# Walking through a minibinder interface on a nuclear transport factor 2 family protein

A histidine sits at the end of a helix on this target, offering a ring that can both pack against a partner and form hydrogen bonds. The protein belongs to the nuclear transport factor 2 family and comes from Nostocaceae; the sequence may be only one domain of it.

Target sequence: MGESPEQEIENLEVELAQAMLHNDVAALDKFLSDEVIFTDPQGDVIDKAQDLTLHQSGGLVVTTYETADLIIRVFGSTAITNLKARVGGMFKGSPFYGVYRYTRTYLKEHGKWRIIAAQATAIASEGGIDKQ

Starting minibinder, 77 residues: SSEVEEMIEEIREEILLYDNVLDVSASLSKDPNGEDVVFFYVEVDENGEEWTIILHFYVKNLPKALEKIEEKVEELQ

Folding the sequences together gives this model.
């Protein structure tokens, strides 16, 4: 009894959150395509090795990850997720906190979904969460 | 262990008593060094918007988890 593709992607989003929150670089390596393209909130493009090095070195430590508005769309062997996230922690030794809109693209190859692209867009009007 | 699972359930039940909490789930996992960790997923209502708060605790720190989760939930009321 296989899970639906949507359920598989939902589970991966949960596993990704866990991996980030406890710095599980081996899990991140498993979830990411070798060809993944990340675009960070500053518009910089980074590859898998740069991303894994940032986590492995402690250059990015995520201690807060809270989510809202998860959207999952499956198109055969491709899936797209979008969500709003409040993310905080340490970046290169300095505390950070931001609100971002993430789009992630997954490709299923040989029975496994892997992230092939991700984009984070900063929600500037919510930098530092007000009480709304 | 069943003791850990009982502690998790007790914490979940207490957090569910808050008016702004819509649901609480948890999972037992291992960190990269093989240490047992518990992730709590707390769904809260913040002025009509549903947020999932994700917190994790090493099993050895579970006795302190309830207080920490309550602090977060109360902060969001």
């Amino acid at each position: 009894m296989g899970e639906s593709p949507e359920q598989e992607i939902e589970n991966l989003e949960v596993e990704l959150a866990q991996a980030m929150l406890h710095n599980d670089v081996a899990a991140l390596d498993k979830f990411l395509s070798d060809e993944v393209i990340f675009t960070d909130p500053q518009g910089d493009v980074i590859d898998k090795a740069q991303d894994l090095t940032l986590h492995q070195s402690g250059g990015l430590v995520v201690t807060t990850y809270e989510t809202a508005d998860l959207i999952i769309r499956v198109f055969g062997s491709t899936a797209i997720t979008n969500l709003k996230a409040r993310v905080g922690g340490m970046f290169k030794g300095s505390p950070f906190y931001g609100v971002y809109r993430y789009t992630r693209t997954y490709l299923k190859e040989h029975g496994k979904w892997r992230i092939i692209a991700a984009q984070a867009t900063a929600i500037a009007s919510e930098g530092g969460i007000d009480k709304q | 262990s069943s003791e850990v699972e009982e502690m998790i359930e007790e914490i979940r039940e207490e957090i569910l008593l808050y008016d702004n909490v819509l649901d609480v789930s948890a999972s037992l996992s291992k960190d990269p060094n093989g240490e047992d960790v518990v992730f709590f997923y707390v769904e809260v209502d913040e002025n009509g918007e549903e947020w999932t708060i994700i917190l994790h605790f090493y099993v050895k720190n579970l006795p302190k988890a309830l207080e920490k989760i309550e602090e977060k939930v109360e902060e969001l009321q």

That histidine, target His22, shares its helix with Val14, Gln18 and Leu21. The site extends over target strands carrying Tyr65 to Ala68 and Lys84 to Arg86. Below, target residues are labelled as such, and all others belong to the binder. Every structure, gain, loss and neutral effect here is computed rather than measured. Each step modifies the best design so far and is compared with it.

## Step 1: Pro32Lys, Trp51Asp, Ile53Tyr

The Pro32Lys, Trp51Asp, Ile53Tyr variant, as modelled, seems a much weaker binder, with no reliable placement. Loop residue Pro32 originally touches target His22 and Asp24. On the third strand, Ile53 meets target Glu66, while Trp51 covers target Glu66 to Ala68 and Lys84 to Arg86. A small, charged aspartate probably cannot replace that broad ring, though the other changes may contribute.

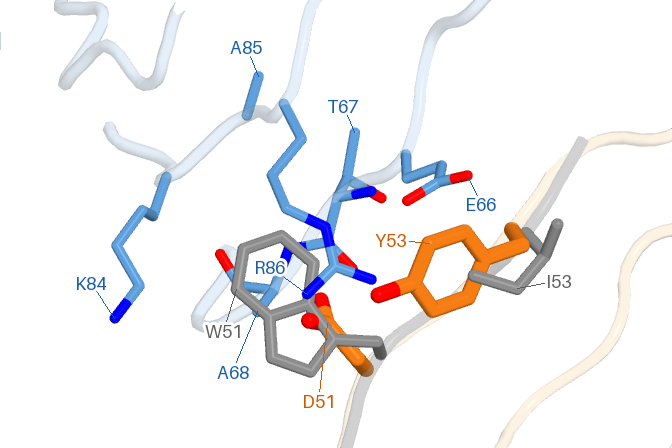
Trp51Asp and Ile53Tyr, laid onto the earlier pose near target Glu66 to Ala68 and Lys84 to Arg86, with old side chains gray, new ones orange and target residues blue. Here and below, any dashes link polar atoms that lie close in one sampled model; the description keeps to bonds found in a majority of the models.

## Step 2: Ile53Leu, Ile54Asn

The model says Ile53Leu with Ile54Asn greatly weakens the interface, leaving the pose uncertain. Ile54 normally rests against target Leu21 and Tyr65. Asparagine tends to suit strands poorly, which may disturb this part of the binder.

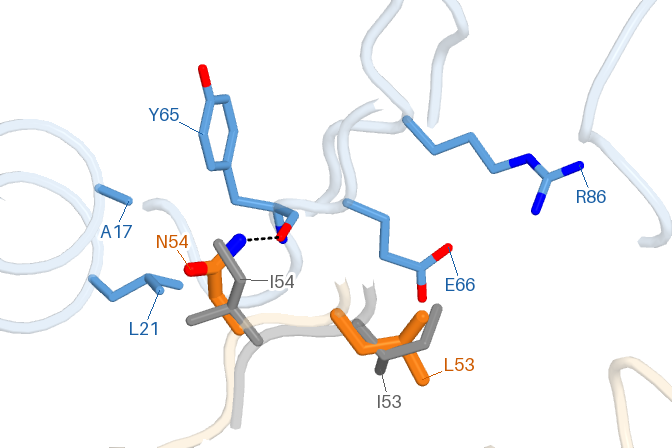
Ile54Asn and Ile53Leu near target Leu21, Tyr65 and Glu66.

## Step 3: Glu50Arg, Trp51Phe

Predicted binding after Glu50Arg and Trp51Phe is sharply reduced, with no dependable pose. Glu50 only grazes target Thr67 and Ala68. Phenylalanine may be too small to cover the tryptophan's patch, but the neighbouring charge reversal could also matter.

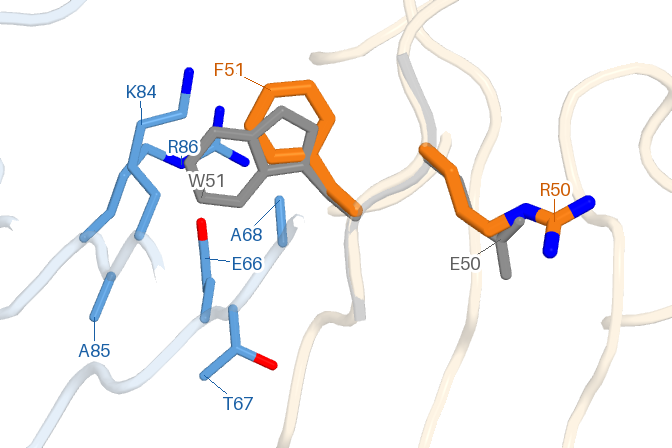
Trp51Phe and Glu50Arg, laid onto the earlier pose near target Thr67, Ala68 and Arg86.

## Step 4: Lys30Val, Ile54Ser, Lys72Arg

The Lys30Val, Ile54Ser, Lys72Arg variant looks about the same in predicted binding and is not kept. Position 30 still only brushes target His22. Ser54 trades side-chain packing for a backbone hydrogen bond to target Tyr65, and Arg72, on the second helix, preserves the salt bridge to target Glu66. A polar residue at 54 is therefore tolerable in this company.

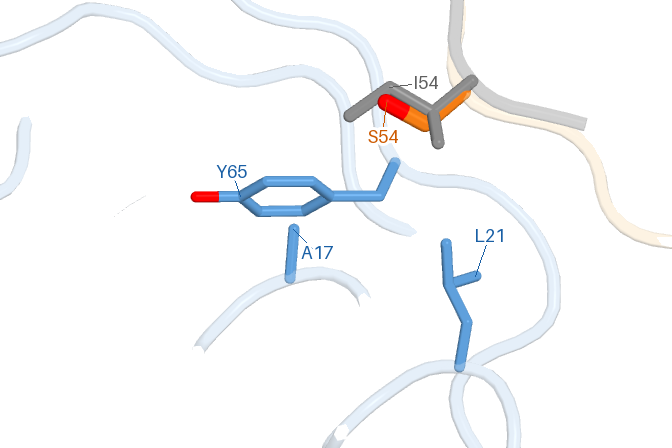
Ile54Ser near target Ala17, Leu21 and Tyr65.

## Step 5: Ser27Arg, Phe39Tyr

The model says Ser27Arg with Phe39Tyr weakens the interface. On the first strand, Arg27 swaps a hydrogen bond to target Gln18 for a salt bridge to target Glu15. On the second, Tyr39 gains a hydrogen bond to target His22 but leaves target Leu21. The new polar contacts may not repay that lost hydrophobic packing.

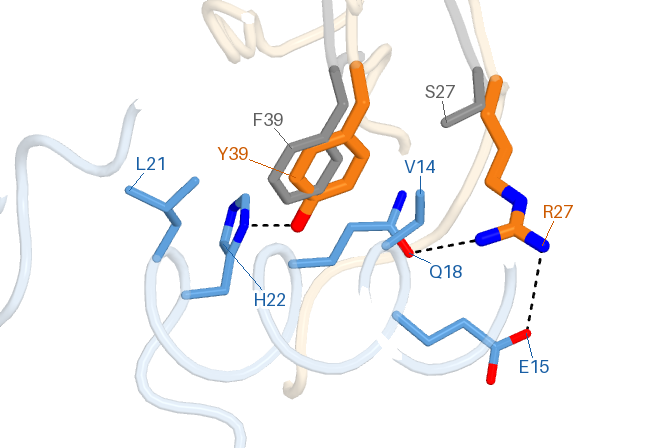
Phe39Tyr and Ser27Arg near target Glu15, Gln18, Leu21 and His22.

## Step 6: Leu55Lys, Lys72Arg

Predicted binding after Leu55Lys and Lys72Arg is improved, and both carry forward. Position 55 has no lasting target contact either way. Arg72 holds the salt bridge to target Glu66, despite approaching the positive target Arg86.

Elsewhere, Ile54 adds a backbone hydrogen bond to target Tyr65 and His56 packs against target His22, while Ser27 loses its bond to target Gln18. Better strand pairing may explain the gain, but neither change can claim it alone.

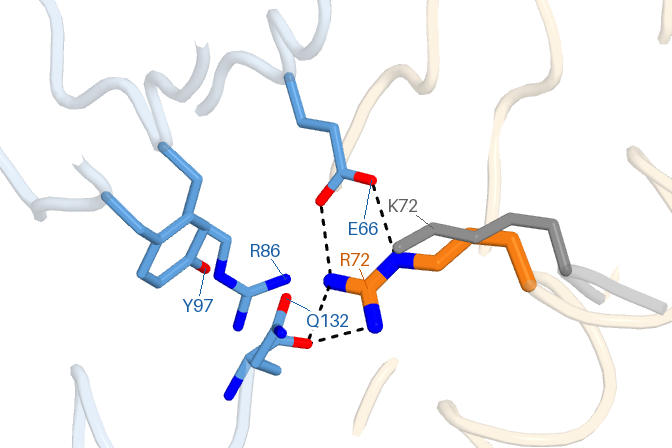
Lys72Arg near target Glu66 and Arg86.

## Step 7: Lys30Thr, Ile53Leu, Pro63Asp

The Lys30Thr, Ile53Leu, Pro63Asp variant is modelled as binding about equally well and is set aside. Leu53 still packs against target Glu66, position 30 stays marginal and 63 makes no stable contact, although His56 slips off target His22. Leucine's acceptability here points suspicion in step 2 toward Asn54.

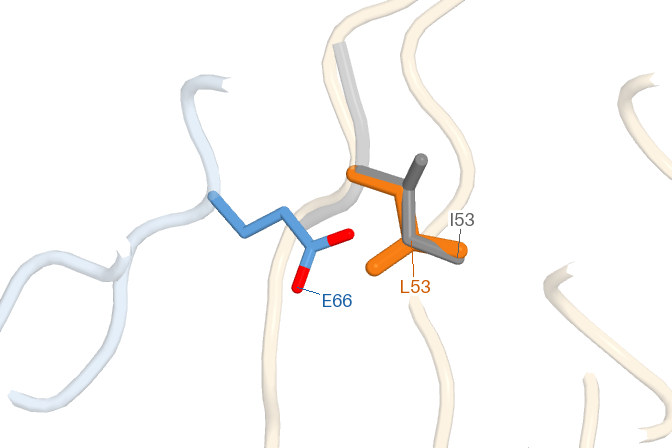
Ile53Leu beside target Glu66.

## Step 8: Lys68Phe, Arg72Lys

The model says Lys68Phe with Arg72Lys weakens the interface. Position 68 stays out of steady contact, and Lys72 still pairs with target Glu66. However, Ile54 loses its backbone bond to target Tyr65, suggesting that helix changes can affect strand pairing indirectly.

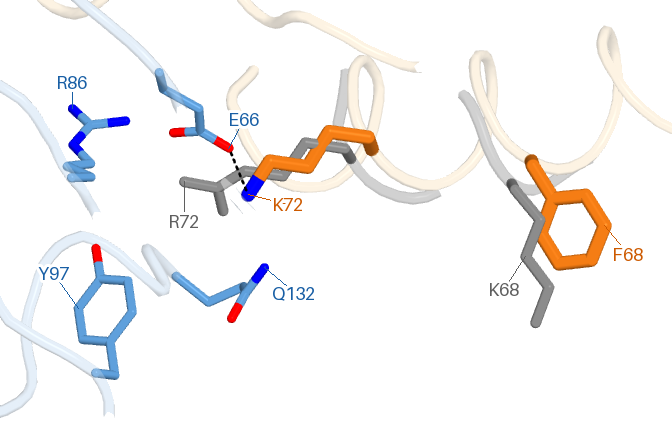
Arg72Lys and Lys68Phe, with target Glu66 and Arg86.

## Step 9: Lys30Thr, Asp31Gln

Predicted binding after Lys30Thr and Asp31Gln is reduced. Thr30 drifts from target His22, while Gln31 packs and hydrogen-bonds where aspartate only brushed it. Meanwhile Pro32 leaves target His22 and Asp24, and Phe39 leaves target Leu21. The longer side chain may gain its contact at its neighbours' expense.

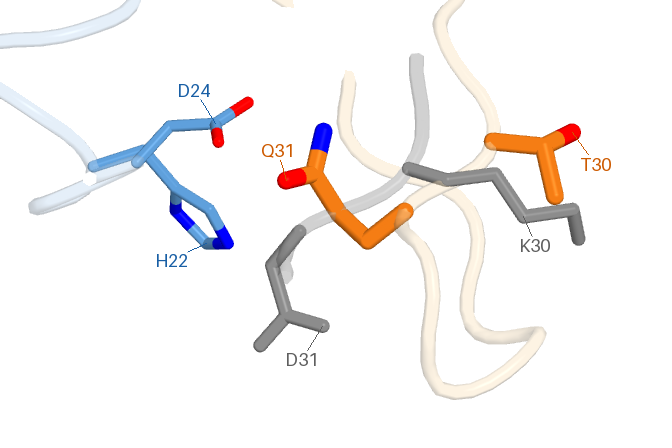
Asp31Gln and Lys30Thr near target His22 and Asp24.

## Step 10: Glu46Asn, Arg72Phe

The Glu46Asn, Arg72Phe variant is modelled as a far weaker binder, without a trustworthy pose. Both changes remove salt-bridge partners: Glu46 for target Arg86, and Arg72 for target Glu66. Losing these complementary charges together plausibly unsettles the interface.

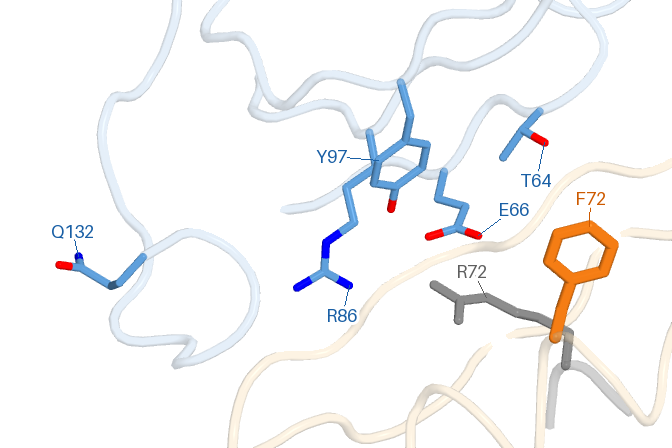
Arg72Phe near target Glu66 and Arg86.

## Step 11: Phe39Trp, Glu49Tyr, Glu50Met

The model says Phe39Trp, Glu49Tyr and Glu50Met together weaken the interface. Trp39 keeps the phenylalanine's partners, and Met50 stays peripheral. Tyr49 adds packing and a hydrogen bond to target Asp69 but gives up the salt bridge to target Lys84. Pro32 also loses target His22, and Ile54 its backbone bond to target Tyr65. Those losses may outweigh the added bulk's contacts.

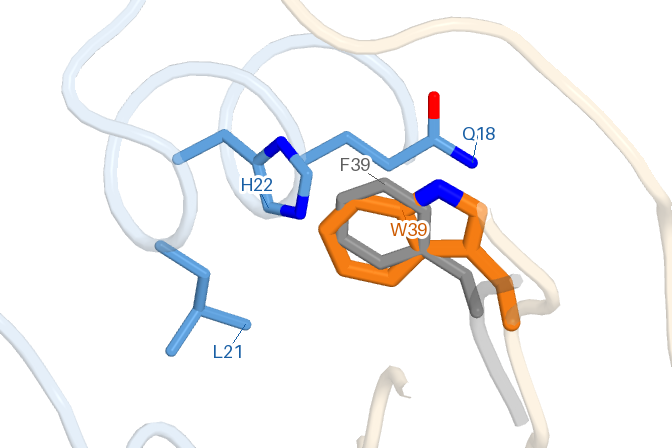
Phe39Trp near target Gln18, Leu21 and His22.

## Step 12: Ile53Lys, Ile54Val, Arg72Asp

Predicted binding after Ile53Lys, Ile54Val and Arg72Asp is greatly reduced. Lys53 still lies against target Glu66. Val54 retains target Leu21 but loses both packing and backbone bonding with target Tyr65. Asp72, now the same charge as target Glu66, loses the salt bridge. Both losses probably count.

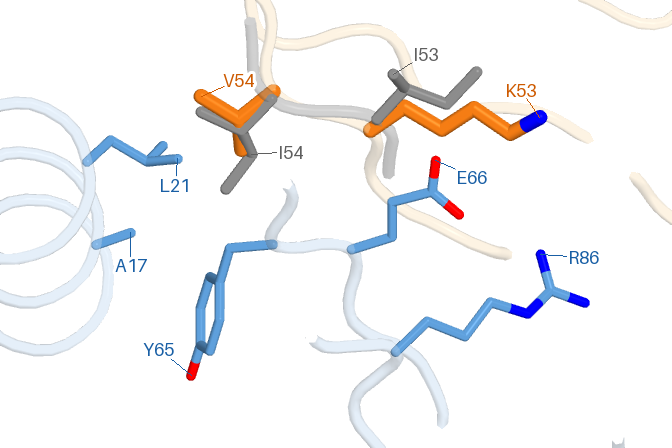
Ile54Val and Ile53Lys near target Leu21, Tyr65 and Glu66.

## Step 13: Ser29Leu, Val37Thr, Ile53Leu

The Ser29Leu, Val37Thr, Ile53Leu variant seems a stronger binder in the model, and all three changes carry forward. Leu29 reaches target Gln18, which serine did not steadily touch. Thr37, similar in shape to valine but bearing a hydroxyl, turns a glancing contact with target His22 into packing and a hydrogen bond. Leu53 stays on target Glu66.

Asp31 now packs against target His22 and His56 hydrogen-bonds to it, though His56 leaves target Leu21. Fuller coverage of the target helix is a plausible source of the gain.

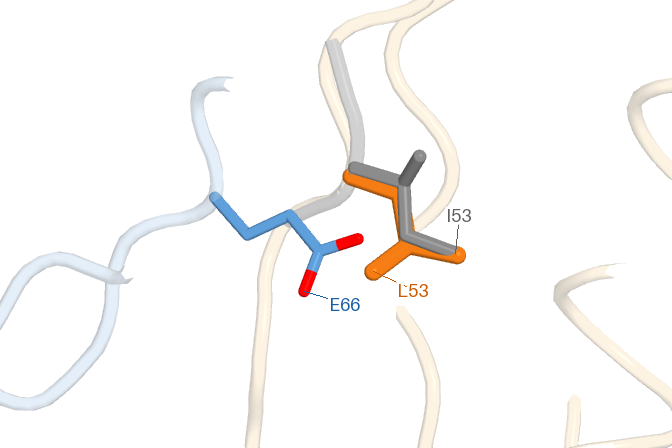
Ile53Leu against target Glu66.

## Step 14: Pro32His, Thr52Asp

The model says Pro32His with Thr52Asp weakens the interface. His32 keeps target Asp24 but exchanges packing on target His22 for a hydrogen bond to its backbone. Asp52 retains the backbone bond to target Thr67, while Glu49 approaches the like-charged target Asp69. Lost proline rigidity or charge repulsion could be responsible.

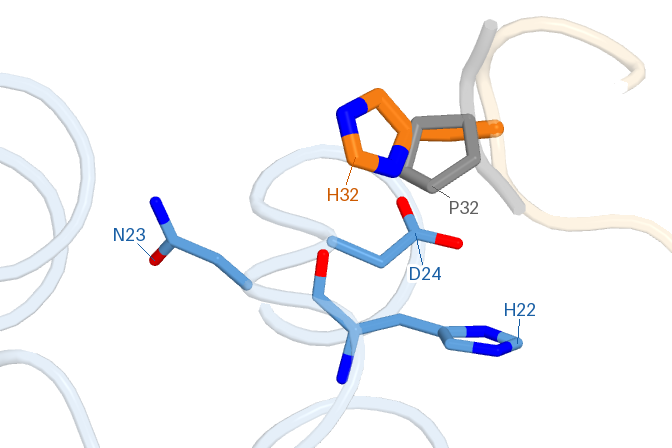
Pro32His near target His22, Asn23 and Asp24.

## Step 15: Trp51Ser, Thr52Asn

Predicted binding after Trp51Ser and Thr52Asn falls steeply, and no convincing pose emerges. Serine offers little of the tryptophan's surface, and asparagine may destabilize the strand where Thr52 pairs with target Thr67.

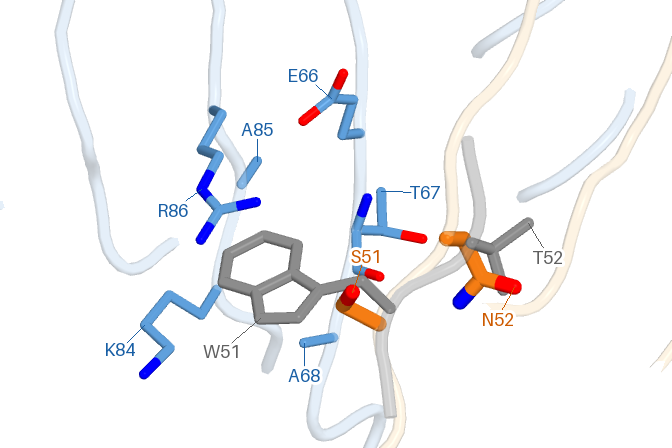
Trp51Ser and Thr52Asn, laid onto the earlier pose near target Thr67, Ala68 and Arg86.

## Step 16: Asp31Asn, Glu50Val

The Asp31Asn, Glu50Val variant is modelled as a much weaker binder. Val50 remains marginal, but Asn31 loses target His22. Leu29 and Pro32 also disengage, while His56 gains contact with target Leu21. The first strand and its loop appear to shift, though the contacts do not reveal why.

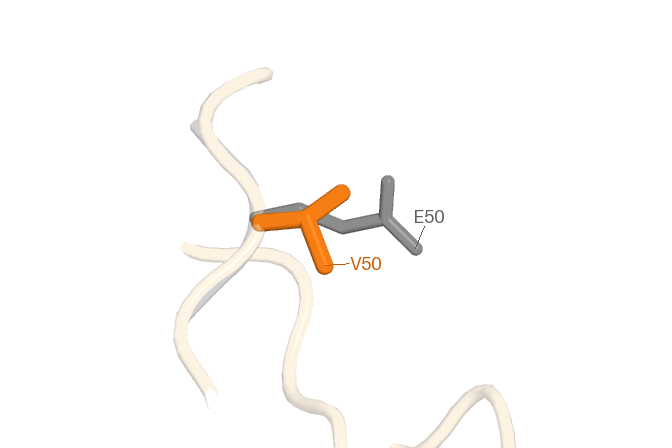
Glu50Val, with no target residue close enough to draw.

## Step 17: Trp51Ile, His56Asn

The model says Trp51Ile with His56Asn weakens the interface. Ile51 only skims the patch that tryptophan covered, and Asn56 loses the packing and hydrogen bond to target His22. Both replacements seem too small to fill their places.

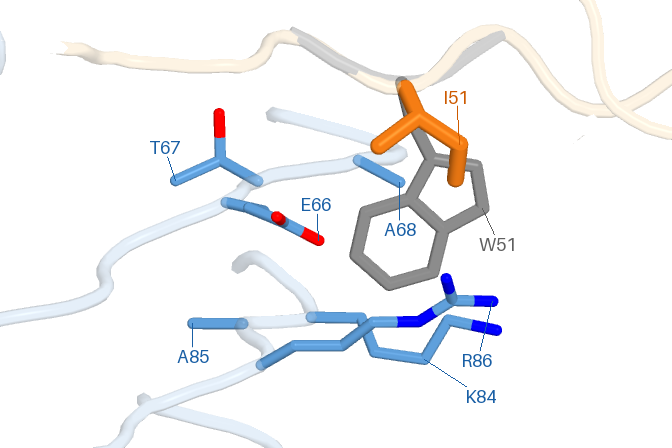
Trp51Ile near target Glu66 to Ala68 and Lys84 to Arg86.

## Step 18: Asp31Thr, Thr52Glu, Leu53Asn

Predicted binding after Asp31Thr, Thr52Glu and Leu53Asn is much reduced, with the placement unresolved. The original residues contact target His22, Thr67 and Glu66, respectively. Disturbing the helix contact and the pairing strand together may be too much.

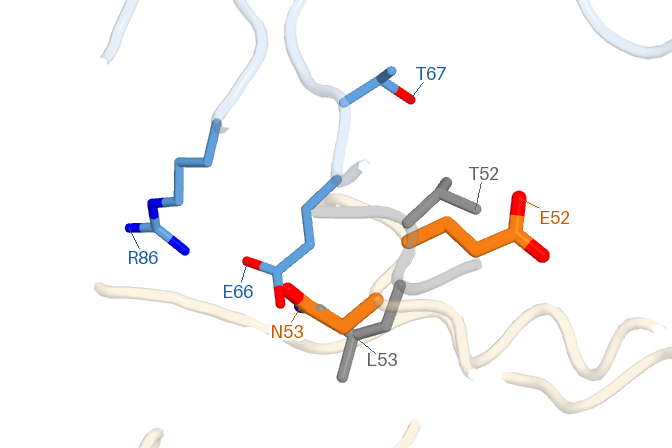
Thr52Glu and Leu53Asn, laid onto the earlier pose near target Glu66, Thr67 and Arg86.

## Step 19: Phe39Leu, Tyr41Phe, Thr52Ile

The Phe39Leu, Tyr41Phe, Thr52Ile variant seems a weaker binder in the model. Leu39 keeps target Gln18 but loses target Leu21 and His22. Phe41 still packs on target Val14 but lacks the hydroxyl that bonded to target Gln18. Ile52 preserves its backbone bond, so reduced helix contact is the likelier explanation.

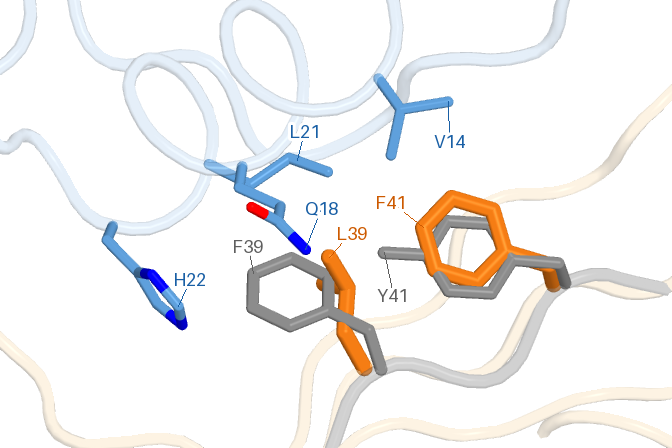
Phe39Leu and Tyr41Phe near target Val14, Gln18, Leu21 and His22.

## The resulting design

The best design overall comes from step 13 and carries Ser29Leu, Val37Thr, Ile53Leu, Leu55Lys and Lys72Arg. It is predicted to bind far better than the start, with a confidently modelled interface.

Final sequence: SSEVEEMIEEIREEILLYDNVLDVSASLLKDPNGEDTVFFYVEVDENGEEWTLIKHFYVKNLPKALEKIEERVEELQ

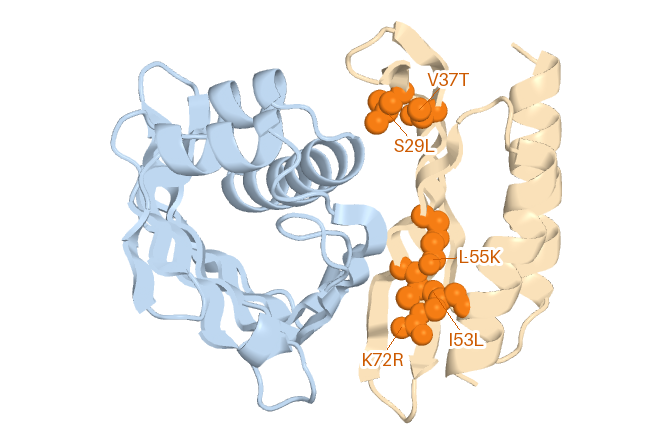
The whole final complex, with the target pale blue, the binder pale orange and side chains that differ from the start as orange spheres.

## What this target wants

On the target's strands, the predictions favor a broad aromatic at binder position 51: every variant lacking tryptophan fares worse, although each includes other changes. They also favor backbone pairing from positions 52 and 54 to target Thr67 and Tyr65, with leucine or isoleucine at 53. Complementary charges surround this region: Glu46 for target Arg86, Glu49 for target Lys84 and Arg72 for target Glu66.

On the target's helix, the predictions favor enclosing His22 with the binder's Asp31, Pro32, Thr37, Phe39 and His56. Binder Phe39 and Ile54 cover target Leu21, while Leu29 and the hydroxyl of Tyr41 engage target Gln18.

The predictions argue against shrinking position 51, placing asparagine along the pairing strand, removing the salt bridges, or adding a hydrogen bond at the cost of existing packing around target Leu21 and His22.